Recognition of a bacterial cytidine deaminase by a helical minibinder

The target was a bacterial cytidine deaminase, an enzyme that converts cytidine to uridine.

Target sequence: MEWDFLVTEAAKAKERAYAPYSGFRVGAAVLTHSGKIYTGCNVENASYGAAICAERVAVTKAVSEGETLVKAIAVTGDSDDIIFPCGICRQVLAEFCNSETVIICSNKKGEYREYKMEYILPHAFTKADLNIKR

The site was built largely from loops, with contributions from helices and a strand. It presented aromatic side chains, exposed backbone and several charged groups to a minibinder of 93 residues.

Starting binder sequence: GLKKLVKEYKKLYEKSKKALEEVKELFEKNPKYYENDDMVMYFSDIPNLYYRLKYLYAIMKNIPDFERDGARAELKYLKRELKYLIEEVKKNQ

Here is the predicted structure of the unmutated complex.
């Protein structure tokens, strides 16, 4: 599987998470189109408006360095189950990703599934539609 | 007040913990759901809500005054989302 290296970088970043309130650590690793890797971890805050997710850290680091096109992103956490980006993080990714961007969702053991961003976006929209109409 | 808000977040957090256990049981009883990406992605919102509520409950007793109205609004939203997801778990048993 060609994404093990990126999941490994996300797992390394997870170990630096600041999550004293929830105890759940999340790590992310962005591979840009130019071949650079940027990592992030979640940083909680007593003011929840100041908290930032791992994916957003990784993406904003890349953008701050002038890298605005994401080729792939891996996300991992302290869960036995594969974790997916939350709604806010999906929106952050949508700004800088295209339909071919690969989203790698992994568990704490490094098992992962890969999705194209095009696939993630329709399902996220469909969930919101169902929730509103219900 | 704040004490009521904290109690409401605690109650919702505990409900999300139970919902997480129920979705695990759903997939154990229906192992083919692990092979269905739509099912896995759709129900991934329950773990996400659980992690969000664990965090919010942990900070709520010390939440700054200027965030209290937002926390009440988010509580209403999270209650609706969790109720909806719990009903969906029951439908797919």
């Amino acid at each position: 599987m060609e994404w093990d290296f990126l999941v490994t970088e996300a797992a390394k970043a997870k170990e630096r998470a600041y999550a004293p309130y929830s105890g759940f650590r999340v790590g992310a690793a962005v591979l840009t189109h130019s071949g650079k890797i940027y990592t992030g971890c979640n940083v909680e805050n007593a003011s929840y408006g100041a908290a930032i997710c791992a994916e957003r850290v990784a993406v904003t680091k890349a953008v701050s360095e002038g890298e605005t096109l994401v080729k792939a992103i891996a996300v991992t956490g302290d869960s036995d189950d594969i974790i997916f980006p939350c709604g806010i993080c999906r929106q952050v990714l949508a700004e800088f990703c295209n339909s071919e961007t690969v989203i790698i969702c992994s568990n704490k053991k490094g098992e992962y599934r890969e999705y194209k961003m095009e696939y993630i976006l329709p399902h996220a929209f469909t969930k919101a539609d169902l929730n509103i109409k219900r | 007040g704040l004490k009521k808000l904290v109690k409401e977040y605690k109650k919702l957090y505990e409900k999300s913990k139970k919902a997480l256990e129920e979705v695990k049981e759903l997939f154990e009883k229906n192992p083919k759901y692990y092979e269905n990406d739509d099912m896995v992605m759709y129900f991934s919102d329950i773990p996400n809500l659980y992690y969000r509520l664990k965090y919010l409950y942990a900070i709520m007793k010390n939440i700054p005054d200027f965030e209290r109205d937002g926390a009440r609004a988010e509580l209403k939203y999270l209650k609706r989302e969790l109720k909806y997801l719990i009903e969906e778990v029951k439908k797919n048993q």

In the starting model, the binder's third helix supplied most of the interface. Its Val40 and Ser44 lay against target Phe84, while Tyr55 and Ile59, farther along, met target Tyr21 and Tyr48. Glu67, on the binder's fourth helix, reached target Ser47, Tyr48 and Gly49. All structures and effects on binding were computed, not measured, with each outcome reflecting how a predicted interface was rated.

1. The first variant changed binder phenylalanine 66 to lysine and glutamate 81 to leucine, and it underperformed the starting design in silico. Both positions lay on the fourth helix, and neither held a lasting contact with the target before or after mutation. Binder Glu67 did lose its packing against target Tyr48, which may have contributed, but the effects of the two mutations could not be separated. The starting design remained the running best.

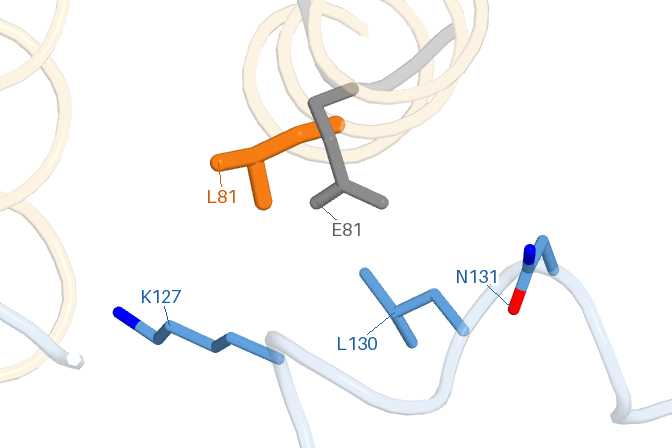
Binder glutamate 81 to leucine is shown with target Lys127, Leu130 and Asn131, with the old side chain in gray, the new one in orange and target residues in blue. These views use one predicted model apiece and draw its polar contacts as dashes; some don't hold up in repeat predictions, and the text doesn't count them.

2. Mutating binder aspartate 45 to glutamate left the design about level with the running best, and the change was not kept. The aspartate, on the third helix, had no consistent partner, whereas the longer glutamate formed a salt bridge with target Arg90. The contacts did not explain why this pairing brought no predicted gain.

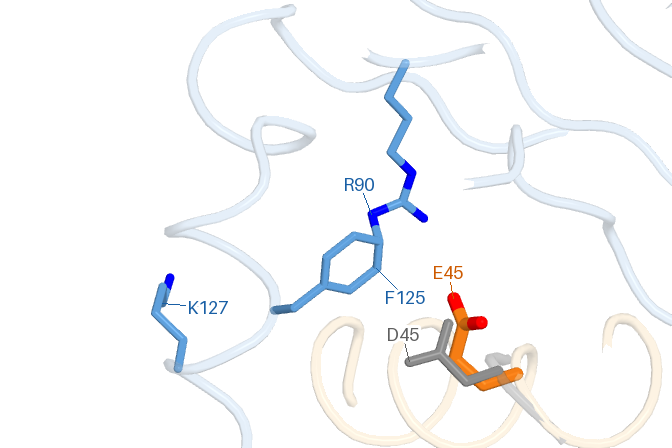
Binder aspartate 45 to glutamate is shown with target Arg90, Phe125 and Lys127.

3. A variant changing binder phenylalanine 43 to lysine outperformed the running best in silico and took its place. The phenylalanine, on the third helix, had not engaged the target. Lysine lay against target Asp81 and formed a salt bridge with it, suggesting that a flexible, positive side chain suited this acidic loop position. Neighbouring contacts developed too: binder Val40 met target Ile82, and binder Ser44 and Asn48 gained hydrogen bonds to the backbone of target Phe84.

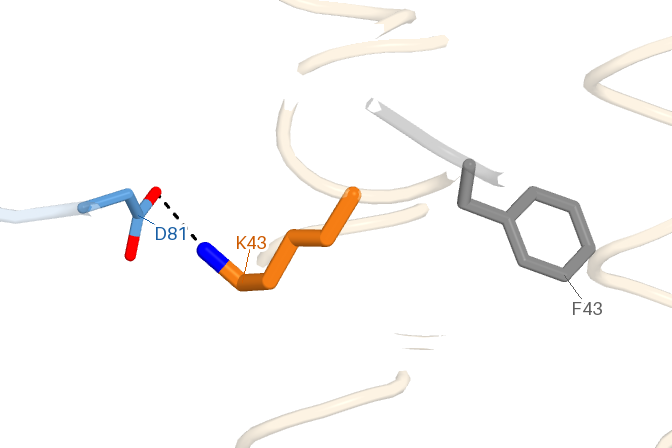
Binder phenylalanine 43 to lysine is shown with target Asp81.

4. Binder valine 40 to leucine and asparagine 48 to histidine, both on the third helix, together outperformed the running best in silico and were carried forward. Leucine retained valine's contacts with target Phe84 and Arg113 but gave up Ile82. Histidine preserved the hydrogen bond to the backbone of target Phe84 and also rested against Cys86. Its ring can offer a polar group and a packing surface at once, a plausible advantage, although neither mutation was tested alone.

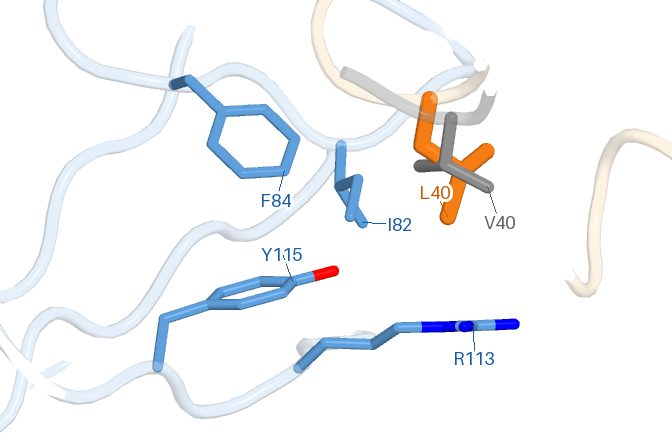
Binder valine 40 to leucine is shown with target Ile82, Phe84, Arg113 and Tyr115.

5. The mutation of binder aspartate 45 to glutamine underperformed in silico and was discarded. In the running best, Asp45 had by now formed its own salt bridge with target Arg90. The neutral amide only grazed that arginine and target Phe84, Pro85 and Cys86. Binder Lys43 also lost its packing against target Asp81, and binder Ser44 its hydrogen bond to the target backbone. The negative charge probably helped seat this stretch of helix.

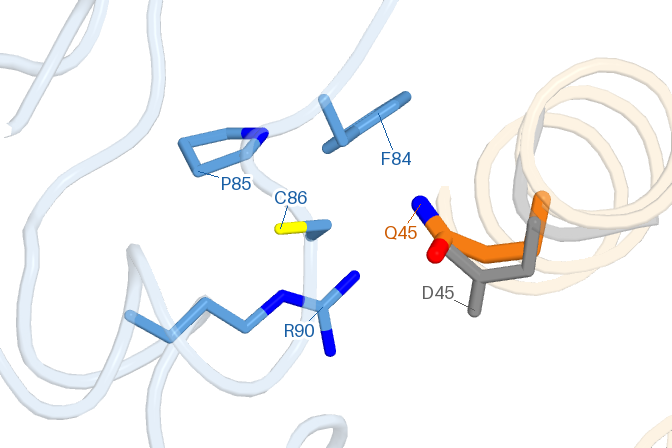
Binder aspartate 45 to glutamine is shown with target Phe84, Pro85, Cys86 and Arg90.

6. Changing binder glutamate 81 to serine made little computed difference, so the running best stood. The glutamate had only brushed target Thr126, and serine made no persistent contact. Binder Glu67 gained a hydrogen bond to the backbone of target Gly49, without evident benefit.

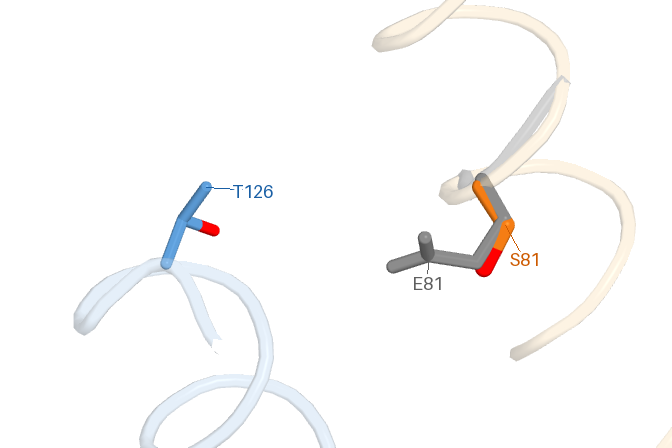
Binder glutamate 81 to serine is shown with target Thr126.

7. Binder glutamate 81 to aspartate roughly matched the running best and was not adopted. The shorter acid kept the charge but lost the glancing contact with target Thr126. Together with the serine variant, this suggested that the position contributed little to recognition.

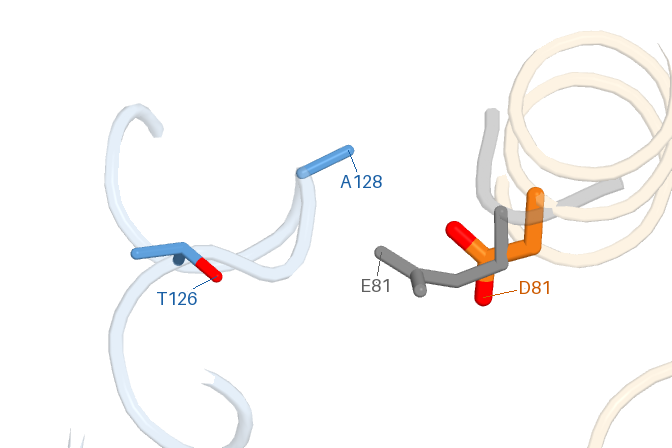
Binder glutamate 81 to aspartate is shown with target Thr126 and Ala128.

8. The variant changing binder tyrosine 51 to phenylalanine performed on a par with the running best, which was retained. From the third helix, either ring lay against target Ser22 and Phe24. The hydroxyl group therefore appeared dispensable for packing against this loop.

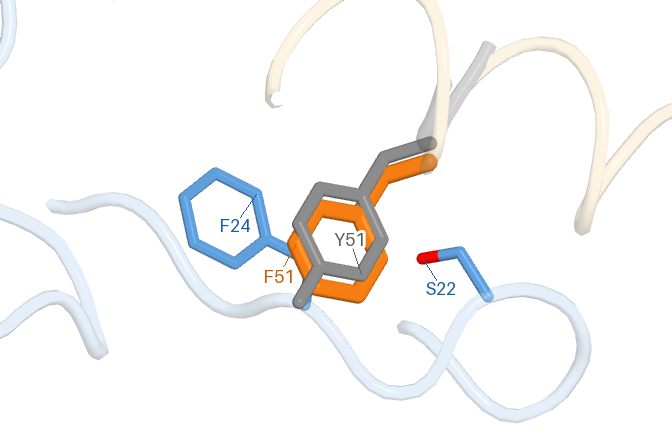
Binder tyrosine 51 to phenylalanine is shown with target Ser22 and Phe24.

9. On mutation of binder isoleucine 59 to glutamate, the design underperformed in silico by a wide margin, and isoleucine stayed. Late in the third helix, it had nestled among target Tyr21, Ala46 and Tyr48. Glutamate made only faint contact with the first two, and neighbouring binder Ala58 lost its contact with target Tyr21. The likely cost was twofold: hydrophobic packing disappeared, and a carboxylate that favors water faced a largely nonpolar patch.

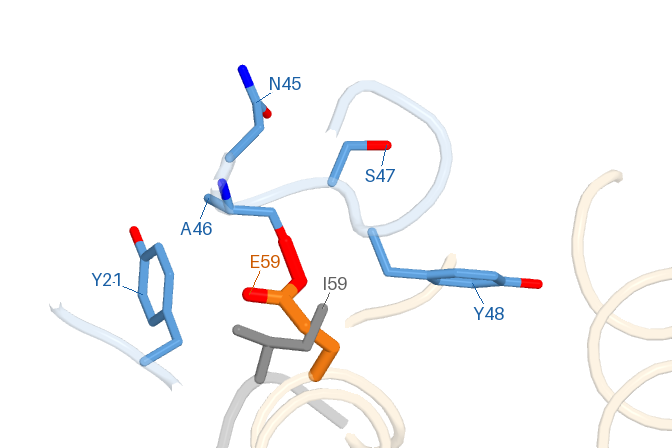
Binder isoleucine 59 to glutamate is shown with target Tyr21, Asn45, Ala46, Ser47 and Tyr48.

10. Combining binder aspartate 45 to glutamate with leucine 56 to alanine gave a variant that underperformed in silico and was set aside. The salt bridge with target Arg90 survived. Alanine, however, scarcely reached target Tyr48, against which leucine had rested. That tyrosine also lost its hydrogen bonds to the backbone of binder Gly70 and Ala71, while gaining contact with binder Glu74. Since Glu45 alone had been neutral in an earlier design, the smaller side chain at position 56 was the likelier cause, though it was not tested separately.

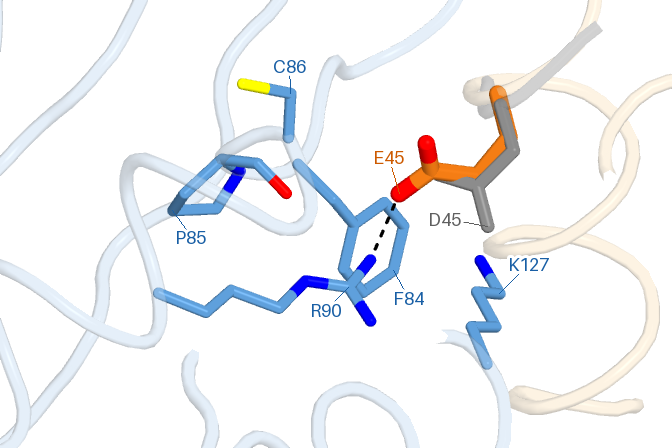
Binder aspartate 45 to glutamate is shown with target Phe84, Pro85, Cys86, Arg90 and Lys127.

11. Binder tyrosine 51 to lysine underperformed the running best in silico and was dropped. Lysine still lay against target Phe24 but no longer against Ser22. Because phenylalanine had been tolerated, a broad aromatic face seemed to suit this loop better than a flexible, charged chain.

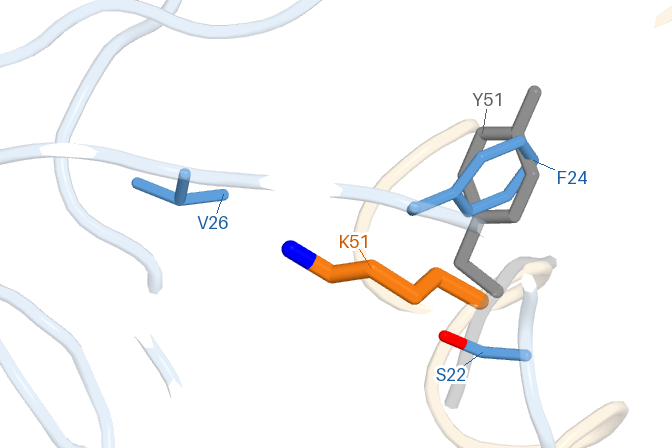
Binder tyrosine 51 to lysine is shown with target Ser22, Phe24 and Val26.

12. With the mutation of binder proline 47 to methionine, the design outperformed the running best in silico and succeeded it. Proline had made no lasting contact, whereas methionine reached target Phe24, Ser79 and Ile83. Its long, pliable side chain probably covered a mostly hydrophobic surface that had gone unused. Removing a proline from within the third helix may also have favored regular backbone hydrogen bonding.

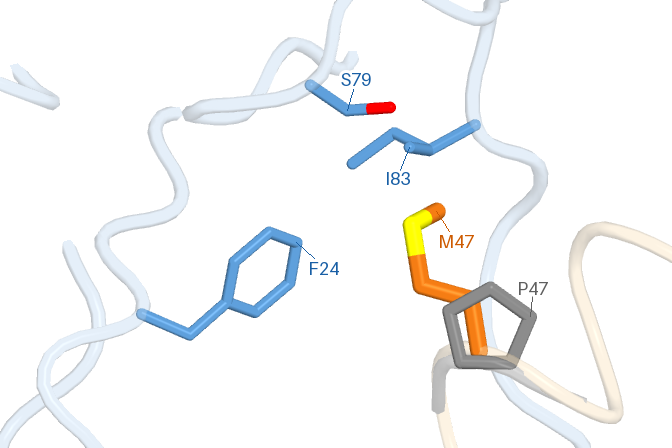
Binder proline 47 to methionine is shown with target Phe24, Ser79 and Ile83.

13. Binder glutamate 67 to glutamine and arginine 80 to lysine, both on the fourth helix, came out about even with the running best and were not kept. Glutamine preserved the hydrogen bond to target Ser47, though not the packing, and added one to the backbone of target Tyr48. That tyrosine gained packing and a hydrogen bond from binder Glu74 but lost contacts with binder Tyr55 and Ala71, so gains and losses may have cancelled. Lys80 merely skimmed target Asn131, where arginine had lacked a partner.

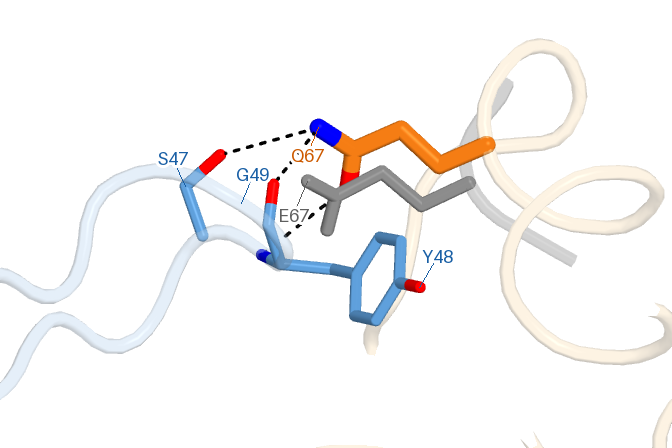
Binder glutamate 67 to glutamine is shown with target Ser47, Tyr48 and Gly49.

14. Pairing binder glutamate 67 to glutamine with glutamate 88 to glutamine produced no clear computed change, and the running best stood. Position 88, late in the fourth helix, did not engage the target in either form. The same exchange of contacts recurred around target Tyr48, suggesting that it followed from the shared Gln67.

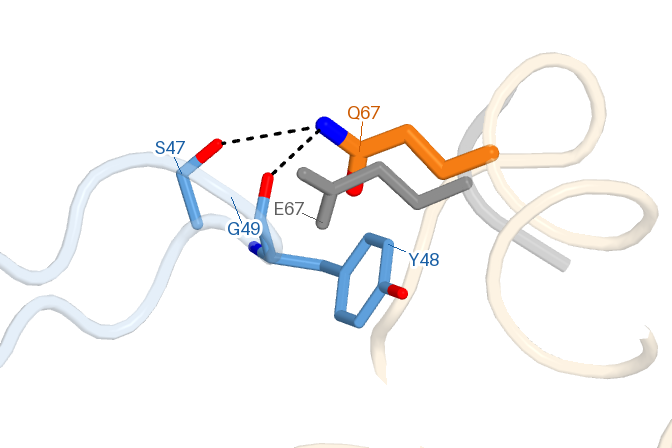
Binder glutamate 67 to glutamine is shown alongside target Ser47, Tyr48 and Gly49.

15. A variant changing binder glutamate 67 to glutamine and glycine 70 to tyrosine was comparable to the running best and was not carried forward. Tyr70 kept glycine's backbone hydrogen bond to target Tyr48 and added packing against it. Gln67 bonded to the backbone of target Tyr48 but no longer to Ser47, and binder Tyr55 and Ala71 again lost their contacts with target Tyr48. The added ring thus came with no net predicted advantage.

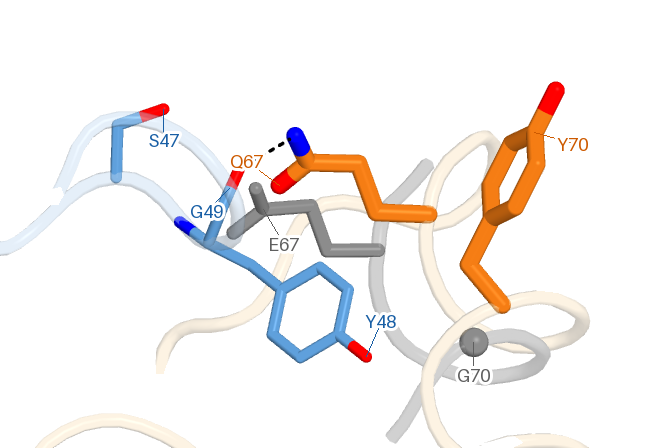
Binder glutamate 67 to glutamine and glycine 70 to tyrosine are shown with target Ser47, Tyr48 and Gly49.

16. Taken alone, binder arginine 80 to lysine left the prediction essentially unchanged, and arginine was retained. Neither side chain held a contact with the target, as might be expected of a position that tolerated an exchange of one positive group for another.

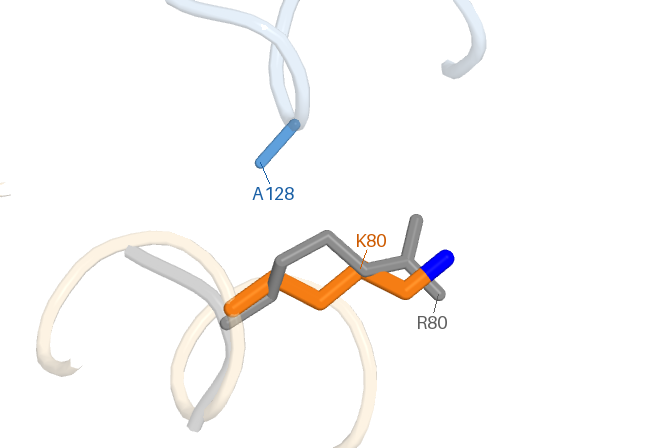
Binder arginine 80 to lysine is shown with target Ala128.

17. Binder leucine 40 to glutamate roughly equalled the running best and did not replace it. Leucine had rested against target Phe84 and Arg113. Glutamate lay against target Ile82 and Phe84 and formed a salt bridge with Arg113, while binder Glu67 gained a hydrogen bond to the backbone of target Gly49. Unlike the glutamate at position 59, this one found a countercharge, which probably offset the loss of hydrophobic character.

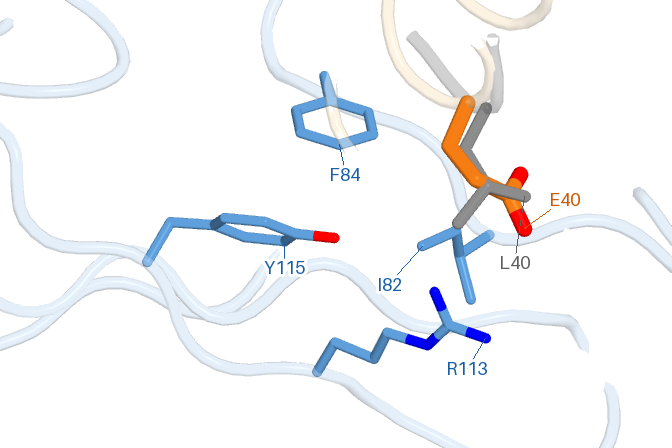
Binder leucine 40 to glutamate is shown with target Ile82, Phe84, Arg113 and Tyr115.

The best design overall was variant 12, which carried valine 40 to leucine, phenylalanine 43 to lysine, proline 47 to methionine and asparagine 48 to histidine. It far outperformed the starting design in silico, and its interface was predicted with confidence.

Final binder sequence: GLKKLVKEYKKLYEKSKKALEEVKELFEKNPKYYENDDMLMYKSDIMHLYYRLKYLYAIMKNIPDFERDGARAELKYLKRELKYLIEEVKKNQ

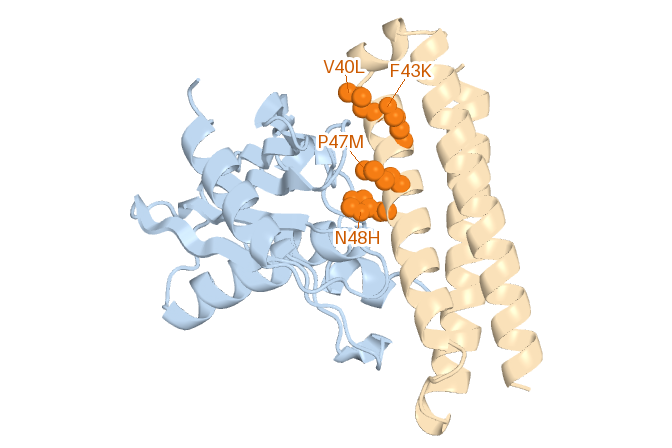
The whole final complex is shown with the target in pale blue, the binder in pale orange and the side chains that differ from the start as orange spheres.

The predictions favored a binder whose third helix matched the changing chemistry of the site along its length. Around target Tyr21 and Tyr48, they favored hydrophobic bulk, most clearly binder Ile59 and probably Leu56, beside the extensively engaged but untested Tyr55. Near target Phe24, they favored methionine at binder position 47 and an aromatic ring at 51, with or without a hydroxyl.

Earlier in the helix, the models favored complementary charges: lysine at binder position 43 for target Asp81, and an acid at 45 for target Arg90. Binder Leu40 and His48 were favored as a pair around target Phe84, although position 40 also accepted a glutamate that paired with target Arg113. The changes to avoid, by these predictions, were an acid at binder position 59, lysine in place of the ring at 51, a neutral amide at 45 and probably a small side chain at 56. None of the variants on the fourth helix improved predicted binding, even those that made new contacts.